# Nanobody mutations against a GOLD domain-containing protein from Flavobacteriia

Target sequence: MKKIAALIGIFLLVVSCSPENDEPNVNYELVPIQNVIIGDELYFGDENIITIQYSRPTTCHGFNGFVYEKDDFTRTIGVQNYVVENADCQAVTGEVIEKDFVFQPTATGMYTFKFWQGKDASGNNIFLELQREVIIQ

Starting nanobody (VHH), numbered sequentially along the chain: EVQLVESGGRLVRTGGSLRLSCAASGSTVSSYNMGWFRQAPGKEREVVALLWGYTGRTWHADFVKGRFTISRDNAKNTVYLQMNSLKPEDTAVYYCAMIGILTGTVYWGQGTQVTVSS

Folding the sequences together gives this model.
């Protein structure tokens, strides 16, 4: 039986670009989450604010939203940046950007949150994992 | 739980058109990479078309390019495969896949049979 890993690898081969846009040249990438600020308990049916802290790699990076995956009681979050393609991108150091992720659960229970923190030297994803209980206030 | 249900597969004549649907539940298609795959009898499953969740960019295999189009309707949480100029070689079970951008987890539908007659 053919391995699913081979099929997933096809998504990584998106490099075969369609040469057809007149829009400004931008690319997209995930950027590692450095830290999160999240309450000790979260509330059913409420807008629970989870503050995501990250640093952009260059001055050409800008926030493009969250990548958010839901599976049962697991919630996996990543930060996506757009990257403007021009000649004058400077490396950025010491900057911390905060973006609020709104979590509004529809079920009580123990949730596992996974925040994407990049890849290790072997190319495996690194996640900051934590658990929080969603209760009725 | 994430579930994918394909529909729309049926018998159609050569040169005909067909639209497949893949309805997702338990998660949101716009947060995932989506794909259509097919498997003919005695052959390995092969990729037909891909759609990237956050960019909206699409890709189509050369053997269907110009004939098939992947699309999605976020309001209906549904992904489509529009199939035009169908050939007998397109006969296969067509599967929808939803692939986690962060996790790489793949959710498969049960498949829908497409049969193209002479």
């Amino acid at each position: 039986m053919k391995k699913i890993a081979a099929l997933i690898g096809i998504f990584l081969l998106v490099v075969s670009c369609s040469p057809e846009n007149d829009e400004p040249n931008v690319n997209y990438e995930l950027v590692p989450i450095q830290n999160v600020i999240i309450g000790d308990e979260l509330y059913f049916g409420d807008e629970n604010i989870i503050t995501i802290q990250y640093s952009r790699p260059t001055t050409c990076h800008g926030f493009n939203g969250f990548v958010y995956e839901k599976d049962d009681f697991t919630r996996t979050i990543g930060v996506q940046n757009y990257v403007v393609e021009n000649a004058d991108c400077q490396a950025v150091t010491g900057e911390v950007i905060e973006k609020d992720f709104v979590f509004q659960p529809t079920a009580t229970g123990m949730y596992t949150f996974k925040f994407w923190q990049g890849k290790d030297a072997s190319g495996n994803n690194i996640f900051l994992e934590l658990q929080r209980e969603v209760i009725i206030q | 739980e994430v579930q994918l249900v394909e529909s729309g597969g049926r018998l159609v004549r050569t040169g005909g058109s067909l639209r497949l649907s893949c309805a997702a539940s338990g998660s949101t298609v716009s947060s995932y990479n989506m794909g259509w795959f097919r498997q003919a009898p005695g052959k390995e499953r092969e990729v037909v078309a891909l759609l990237w969740g956050y960019t909206g960019r699409t890709w189509h295999a050369d053997f269907v390019k110009g004939r098939f189009t992947i699309s999605r309707d976020n309001a209906k949480n549904t992904v489509y495969l529009q199939m035009n100029s169908l050939k007998p070689e397109d006969t296969a079970v067509y599967y929808c896949a939803m692939i986690g951008i962060l996790t790489g987890t793949v959710y498969w539908g049960q498949g829908t049979q497409v049969t193209v007659s002479s």

All structures and binding outcomes described here were predicted by computation; none was measured.

## W52→N

The CDR2 mutation W52→N lowered predicted affinity relative to the starting design, which was the initial template (the best design so far). The tryptophan had rested against F11 and V14 of the target helix, whereas the mutant could not be placed with confidence. A small, polar asparagine probably covered this hydrophobic surface less well.

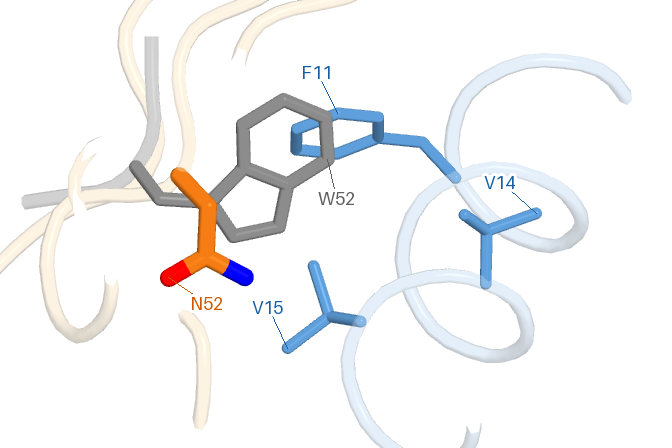
W52→N beside target F11, V14 and V15, with the old side chain in gray, the new one in orange and target residues in blue. Throughout, dashed lines are the polar contacts of just the one model drawn; only those that persist from model to model count as bonds in the text.

## T55→V + L102→R + Y107→F

The triple mutant T55→V + L102→R + Y107→F ranked lower and was set aside. In the template, binder T55 met target Y28, binder Y107 hydrogen-bonded to target D71, and binder L102 lay in a largely hydrophobic site including target L30, V67, I77 and W116. No reliable complex emerged for the mutant. A buried charge at 102 or the missing hydroxyl at 107 could have contributed, but the effects were not separable.

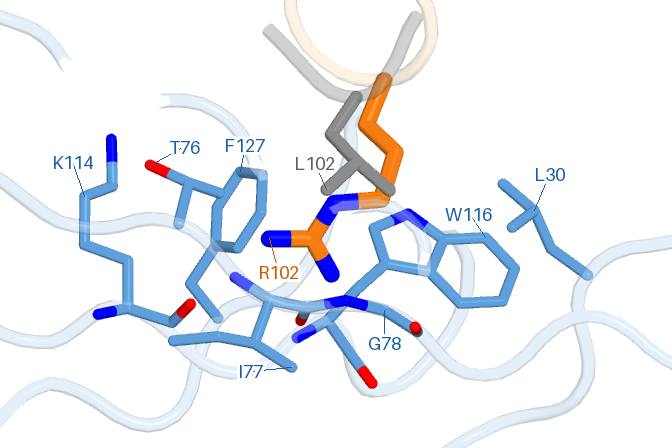
L102→R, with the mutant superimposed on the template's pose, among target L30, T76, I77 and W116.

## L51→I + T55→L + G100→H

With L51→I + T55→L + G100→H, the modelled interface deteriorated. Binder T55 had contacted target Y28, while L51 and G100 had only grazed target F11 and E69, respectively. Replacing glycine may have restricted the CDR3 backbone, but the mutant's binding mode was uncertain and no single mutation could be blamed.

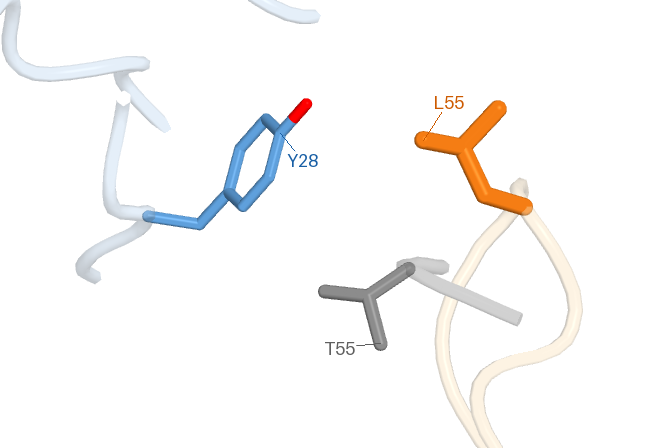
T55→L near target Y28, with the mutant overlaid on the template's pose.

## S31→A

Predicted affinity was lower for S31→A in CDR1. The serine had formed a hydrogen bond to the backbone of target Y68, a strand residue, and the mutant had no dependable placement. Alanine differs only in lacking the hydroxyl, which suggested that this bond helped to align the loop.

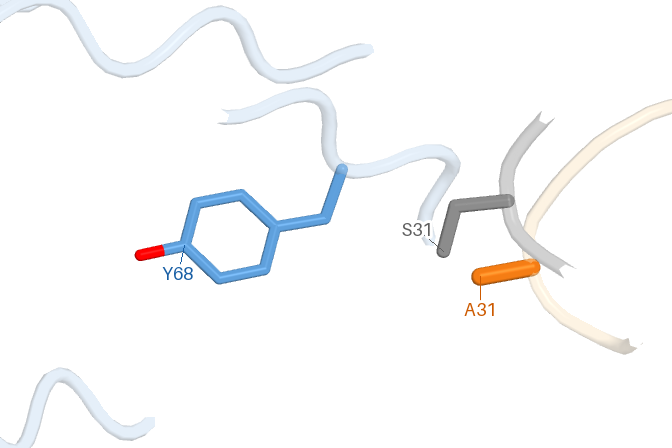
S31→A next to target Y68.

## I101→W

The CDR3 mutant I101→W ranked below the template. Isoleucine had touched target V67 while its backbone hydrogen-bonded to target E69. A bulky indole may have disturbed this close approach, although the mutant complex was too uncertain to show it.

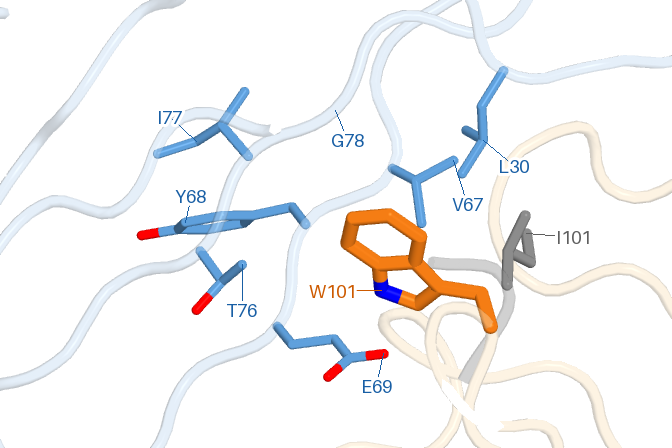
I101→W with target V67, Y68, E69 and neighbouring residues.

## T55→M

On its own, T55→M caused the modelled interface to deteriorate. Threonine had lain against target Y28, and no trustworthy arrangement was found with methionine. Its longer, flexible side chain may have suited the CDR2 loop less well than a short polar one, but the contacts did not establish a cause.

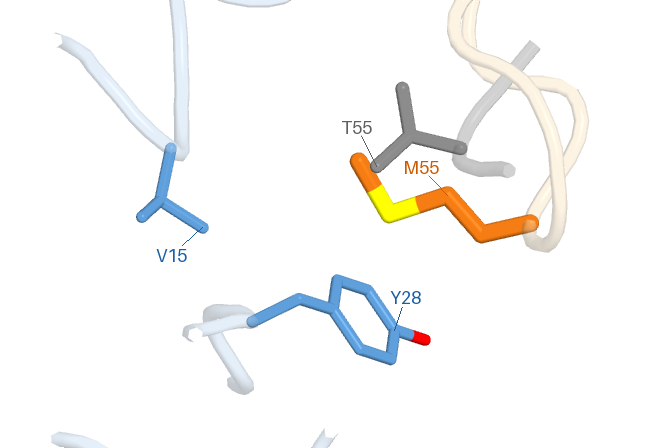
T55→M with target V15 and Y28.

## T103→Y

The mutation T103→Y gave lower predicted affinity. Binder T103 had combined a hydrogen bond to target E69 with contact to target T76, whereas the mutant's position was unresolved. Tyrosine also has a hydroxyl, but carries it much farther from the backbone, probably too far to serve the same role.

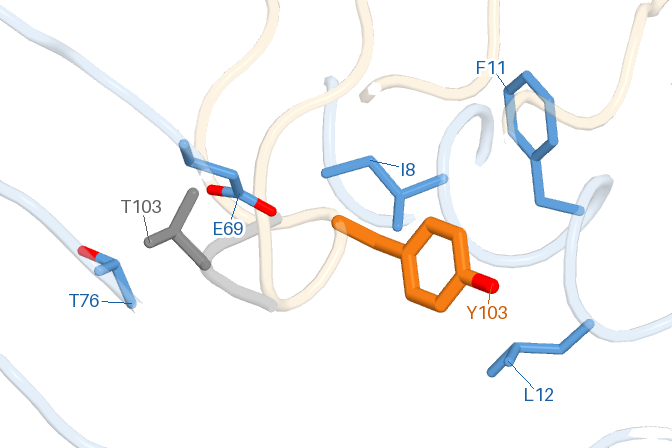
T103→Y, with the mutant placed on the template's pose, near target F11, E69 and T76.

## I101→L

I101→L also ranked lower, leaving the starting design as the template. Whether the contact with target V67 and the backbone bond to target E69 survived could not be judged from the uncertain model. Since leucine matches isoleucine in size, the result suggested that shape, perhaps branching next to the backbone, mattered here.

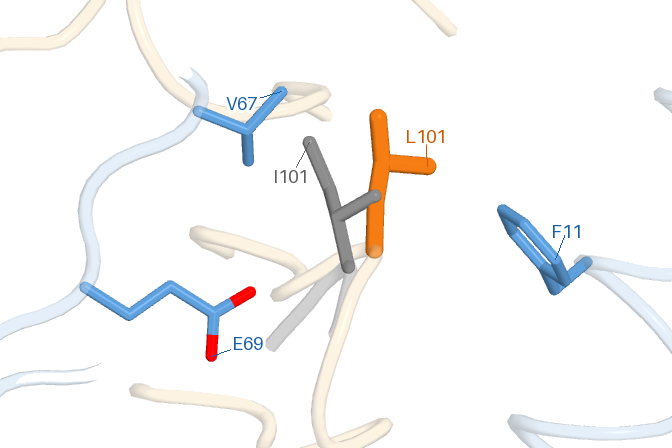
I101→L alongside target F11, V67 and E69.

## M34→V

The modelled interface improved with M34→V, and this mutant became the template. Both methionine and valine at this CDR1 position only brushed target F11. The contacts changed elsewhere: binder Y54 left target V67 and gained target Y28 and Q80. Position 34 usually faces the nanobody core, so valine may have acted indirectly by adjusting how the loops sat.

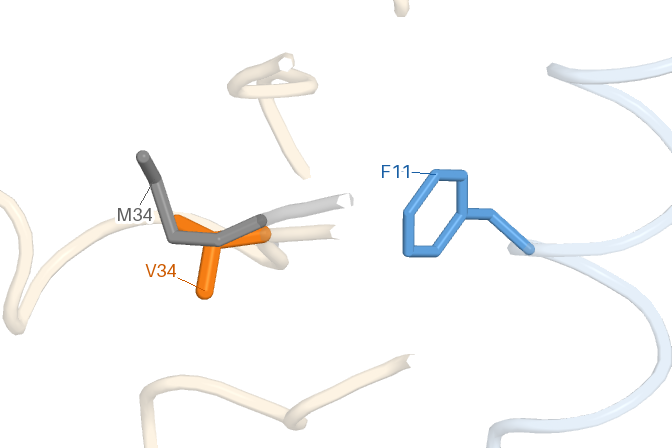
M34→V near target F11.

## Y54→L

Predicted affinity was far higher after Y54→L, which was carried forward. In CDR2, leucine kept the tyrosine's contacts with target Y28 and Q80, added target E29 and L30, and hydrogen-bonded through its backbone to Q80. The more compact side chain probably let the loop settle closer to these strands. This apparently outweighed the loss of binder S27's bond to the target K70 backbone and of the contacts from binder W52 and T55 to target V14 and Y28, respectively.

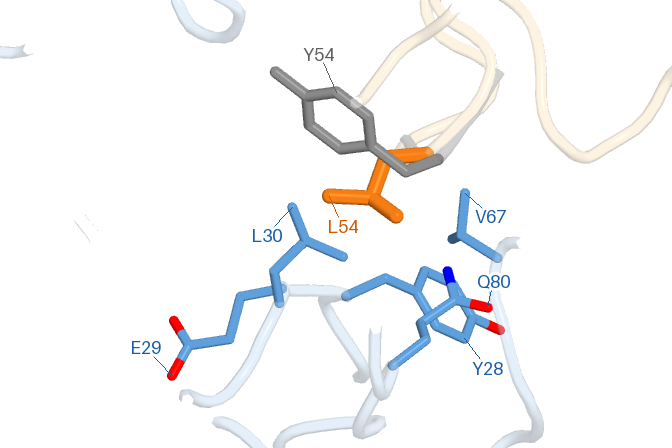
Y54→L, with the previous binder superimposed on the new pose, among target Y28, E29, L30, V67 and Q80.

## I99→T

I99→T left the ranking essentially unchanged and was not retained. The CDR3 isoleucine had leaned on I8 and F11 of the target helix, whereas threonine made only glancing contact with target I8 and L12. Close hydrophobic contact at this position therefore seemed to contribute little.

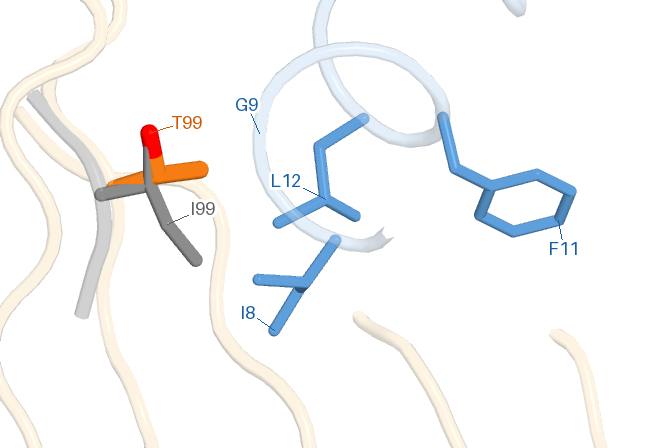
I99→T beside target I8, G9, F11 and L12.

## N33→D + R57→I + V106→E

The combination N33→D + R57→I + V106→E ranked higher and became the template. Binder residue 33 stayed against target F11. Binder R57 had reached target S18 and N21, whereas I57 found no consistent partner. Binder residue 106 exchanged target I8 for K3, and framework R45 lost its contact with target I4. A glutamate near a lysine offered a plausible electrostatic benefit, but the gain could be assigned only to the combination.

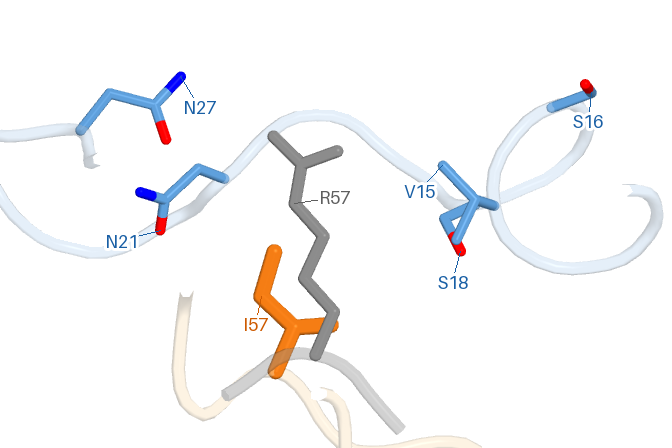
R57→I with target S16, S18, N21 and nearby residues.

## L102→P

The modelled interface deteriorated sharply with L102→P, and no credible complex remained. Leucine had nestled among target L30, V67, E69, T76, I77, G78, W116 and F127, with backbone hydrogen bonds to target E69 and N125. Proline is shorter, lacks an amide hydrogen and constrains the main chain, so it probably compromised both kinds of interaction.

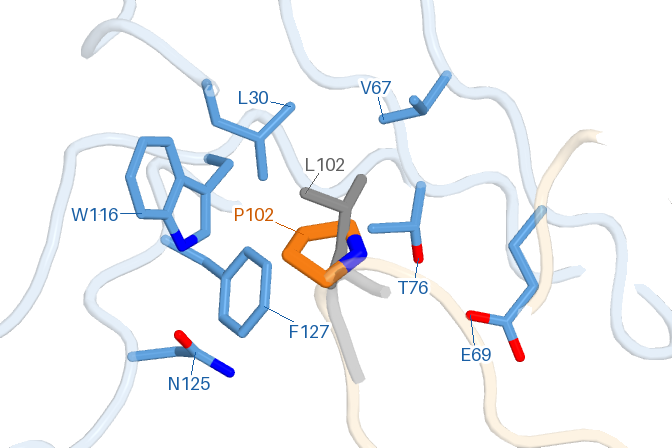
L102→P among target L30, V67, E69, W116, N125 and F127.

## V34→T + W52→N + E106→D

Lower predicted affinity followed V34→T + W52→N + E106→D. Binder N52 still met target F11 but lacked the tryptophan's hydrogen bond to that residue's backbone and its contact with target V14. The shorter binder D106 no longer reached target K3, T34 had no persistent contact, and binder Y107 lost its bond to target D71. The outcome agreed with W52→N alone, leaving the share of the other mutations unknown.

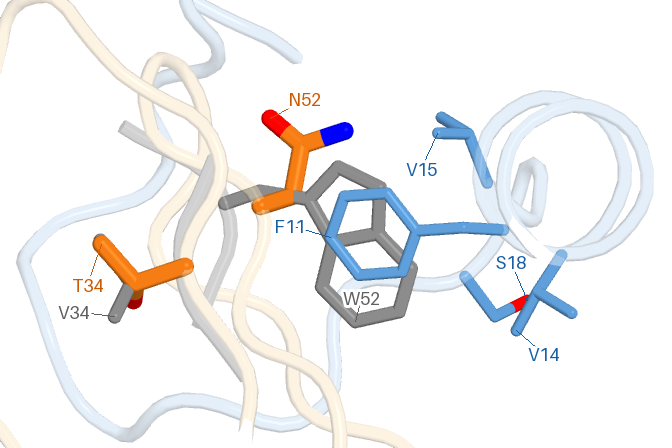
W52→N and V34→T with target F11, V14, V15 and S18.

## I57→R

The reversion I57→R ranked about level with the template, which kept isoleucine. Arginine touched target S16, where isoleucine had made no lasting contact with the target. This indifference suggested that the earlier triple mutant owed its gain to N33→D, V106→E or both.

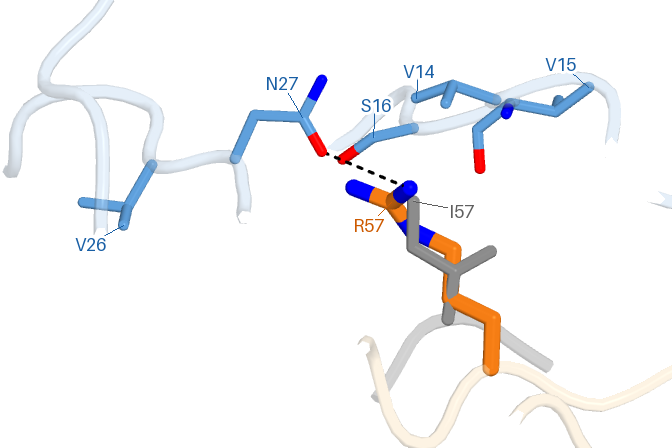
I57→R near target V14, V15, S16, V26 and N27.

## L102→W

L102→W made predicted affinity far lower. Leucine had filled the site lined by target V67, I77, W116 and F127, but the mutant could not be reliably positioned. Hydrophobicity alone was evidently insufficient: the indole was probably too large to fit while preserving the backbone bonds to target E69 and N125.

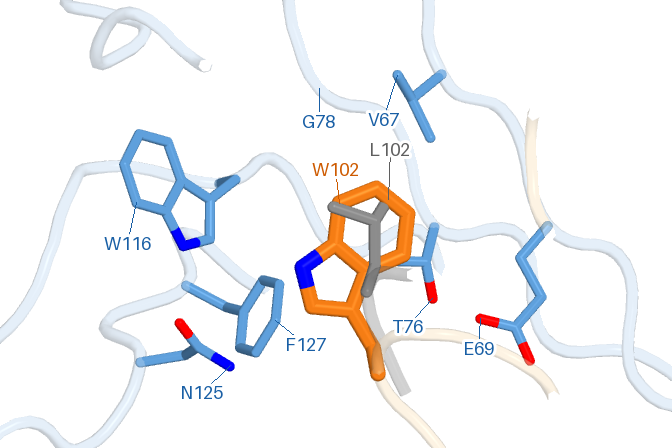
L102→W surrounded by target V67, E69, T76, W116, N125 and F127.

## Y107→P

The mutant Y107→P ranked far below the template. Tyrosine, at the end of CDR3, had hydrogen-bonded to target D71, and with proline the binding mode was undefined. Besides removing that bonding group, proline may have distorted the base of the loop that presented binder L102.

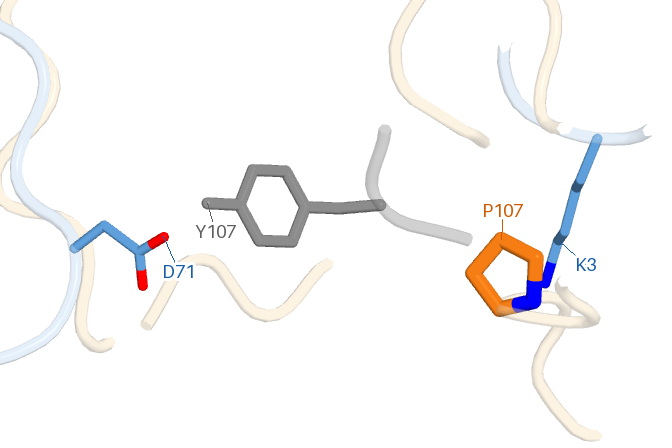
Y107→P, with the mutant overlaid on the template's pose, near target K3 and D71.

## S31→N + W52→N + L102→I

The modelled interface deteriorated with S31→N + W52→N + L102→I, so the template was kept. Binder N31 preserved the bond to the target Y68 backbone but lost serine's packing against that residue. Binder N52 contacted target F11 and V15, losing V14 and the bond to the F11 backbone. Binder I102 retained its backbone bonds and most of its site, but not target L30 or G78.

Elsewhere, binder L54 lost target E29 and L30, while binder I101 and Y107 gained contact with target V67 and D71, respectively. Isoleucine appeared better accommodated at 102 than proline or tryptophan, although its own effect was not isolated.

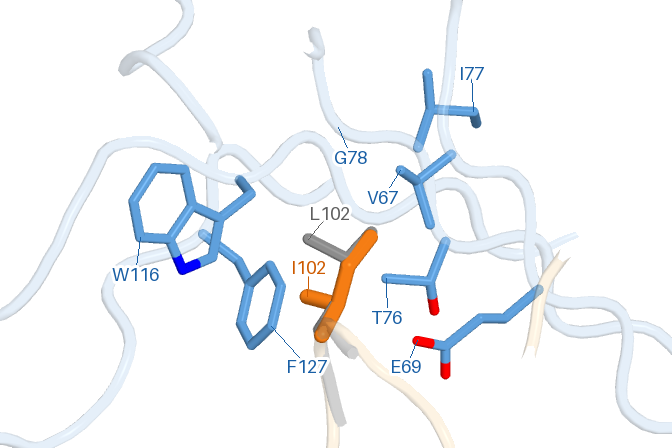
L102→I among target V67, E69, T76, I77, W116 and F127.

## M34→V + Y54→L + N33→D + R57→I + V106→E

The best design overall combined these five mutations, ranked far higher than the start and had a confidently predicted interface.

Final sequence: EVQLVESGGRLVRTGGSLRLSCAASGSTVSSYDVGWFRQAPGKEREVVALLWGLTGITWHADFVKGRFTISRDNAKNTVYLQMNSLKPEDTAVYYCAMIGILTGTEYWGQGTQVTVSS

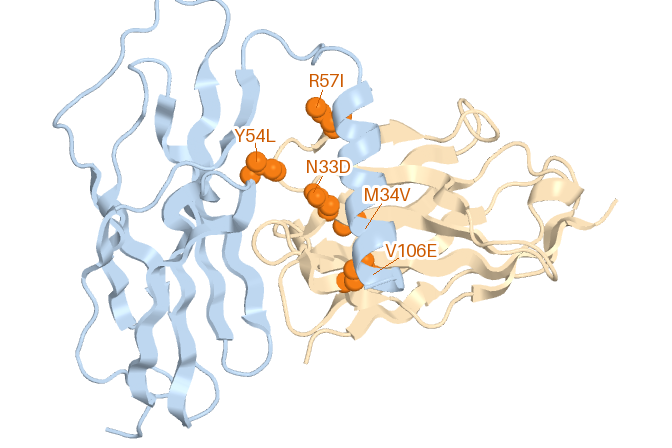
The final complex, with the target in pale blue, the binder in pale orange and side chains that differ from the start as orange spheres.

## What the predictions favored

Against the target's strands, the predictions favored aliphatic side chains of closely matched shape. Binder L102 was central, filling the site around target V67, I77 and W116 while its backbone bonded to target E69 and N125. Leucine at binder position 54, facing target Y28, L30 and Q80, was strongly preferred to tyrosine. Hydrogen-bonding side chains surrounded these contacts: binder S31, T103 and Y107 engaged the target's Y68 backbone, E69 and D71, respectively.

Along the target helix, the favored surface was large and hydrophobic, with binder W52 covering target F11 and V14, accompanied by the untested binder residues F37, L50 and W59. Valine was preferred to methionine at binder position 34, probably indirectly. The acidic binder residues D33 and E106, the latter beside target K3, were supported only in combination, and positions 57 and 99 tolerated the alternatives tried.

The predictions most strongly disfavored proline at binder positions 102 and 107 and tryptophan at 102. They also argued against asparagine at 52, alanine at 31, methionine at 55, tyrosine at 103, and replacing I101 with either leucine or tryptophan.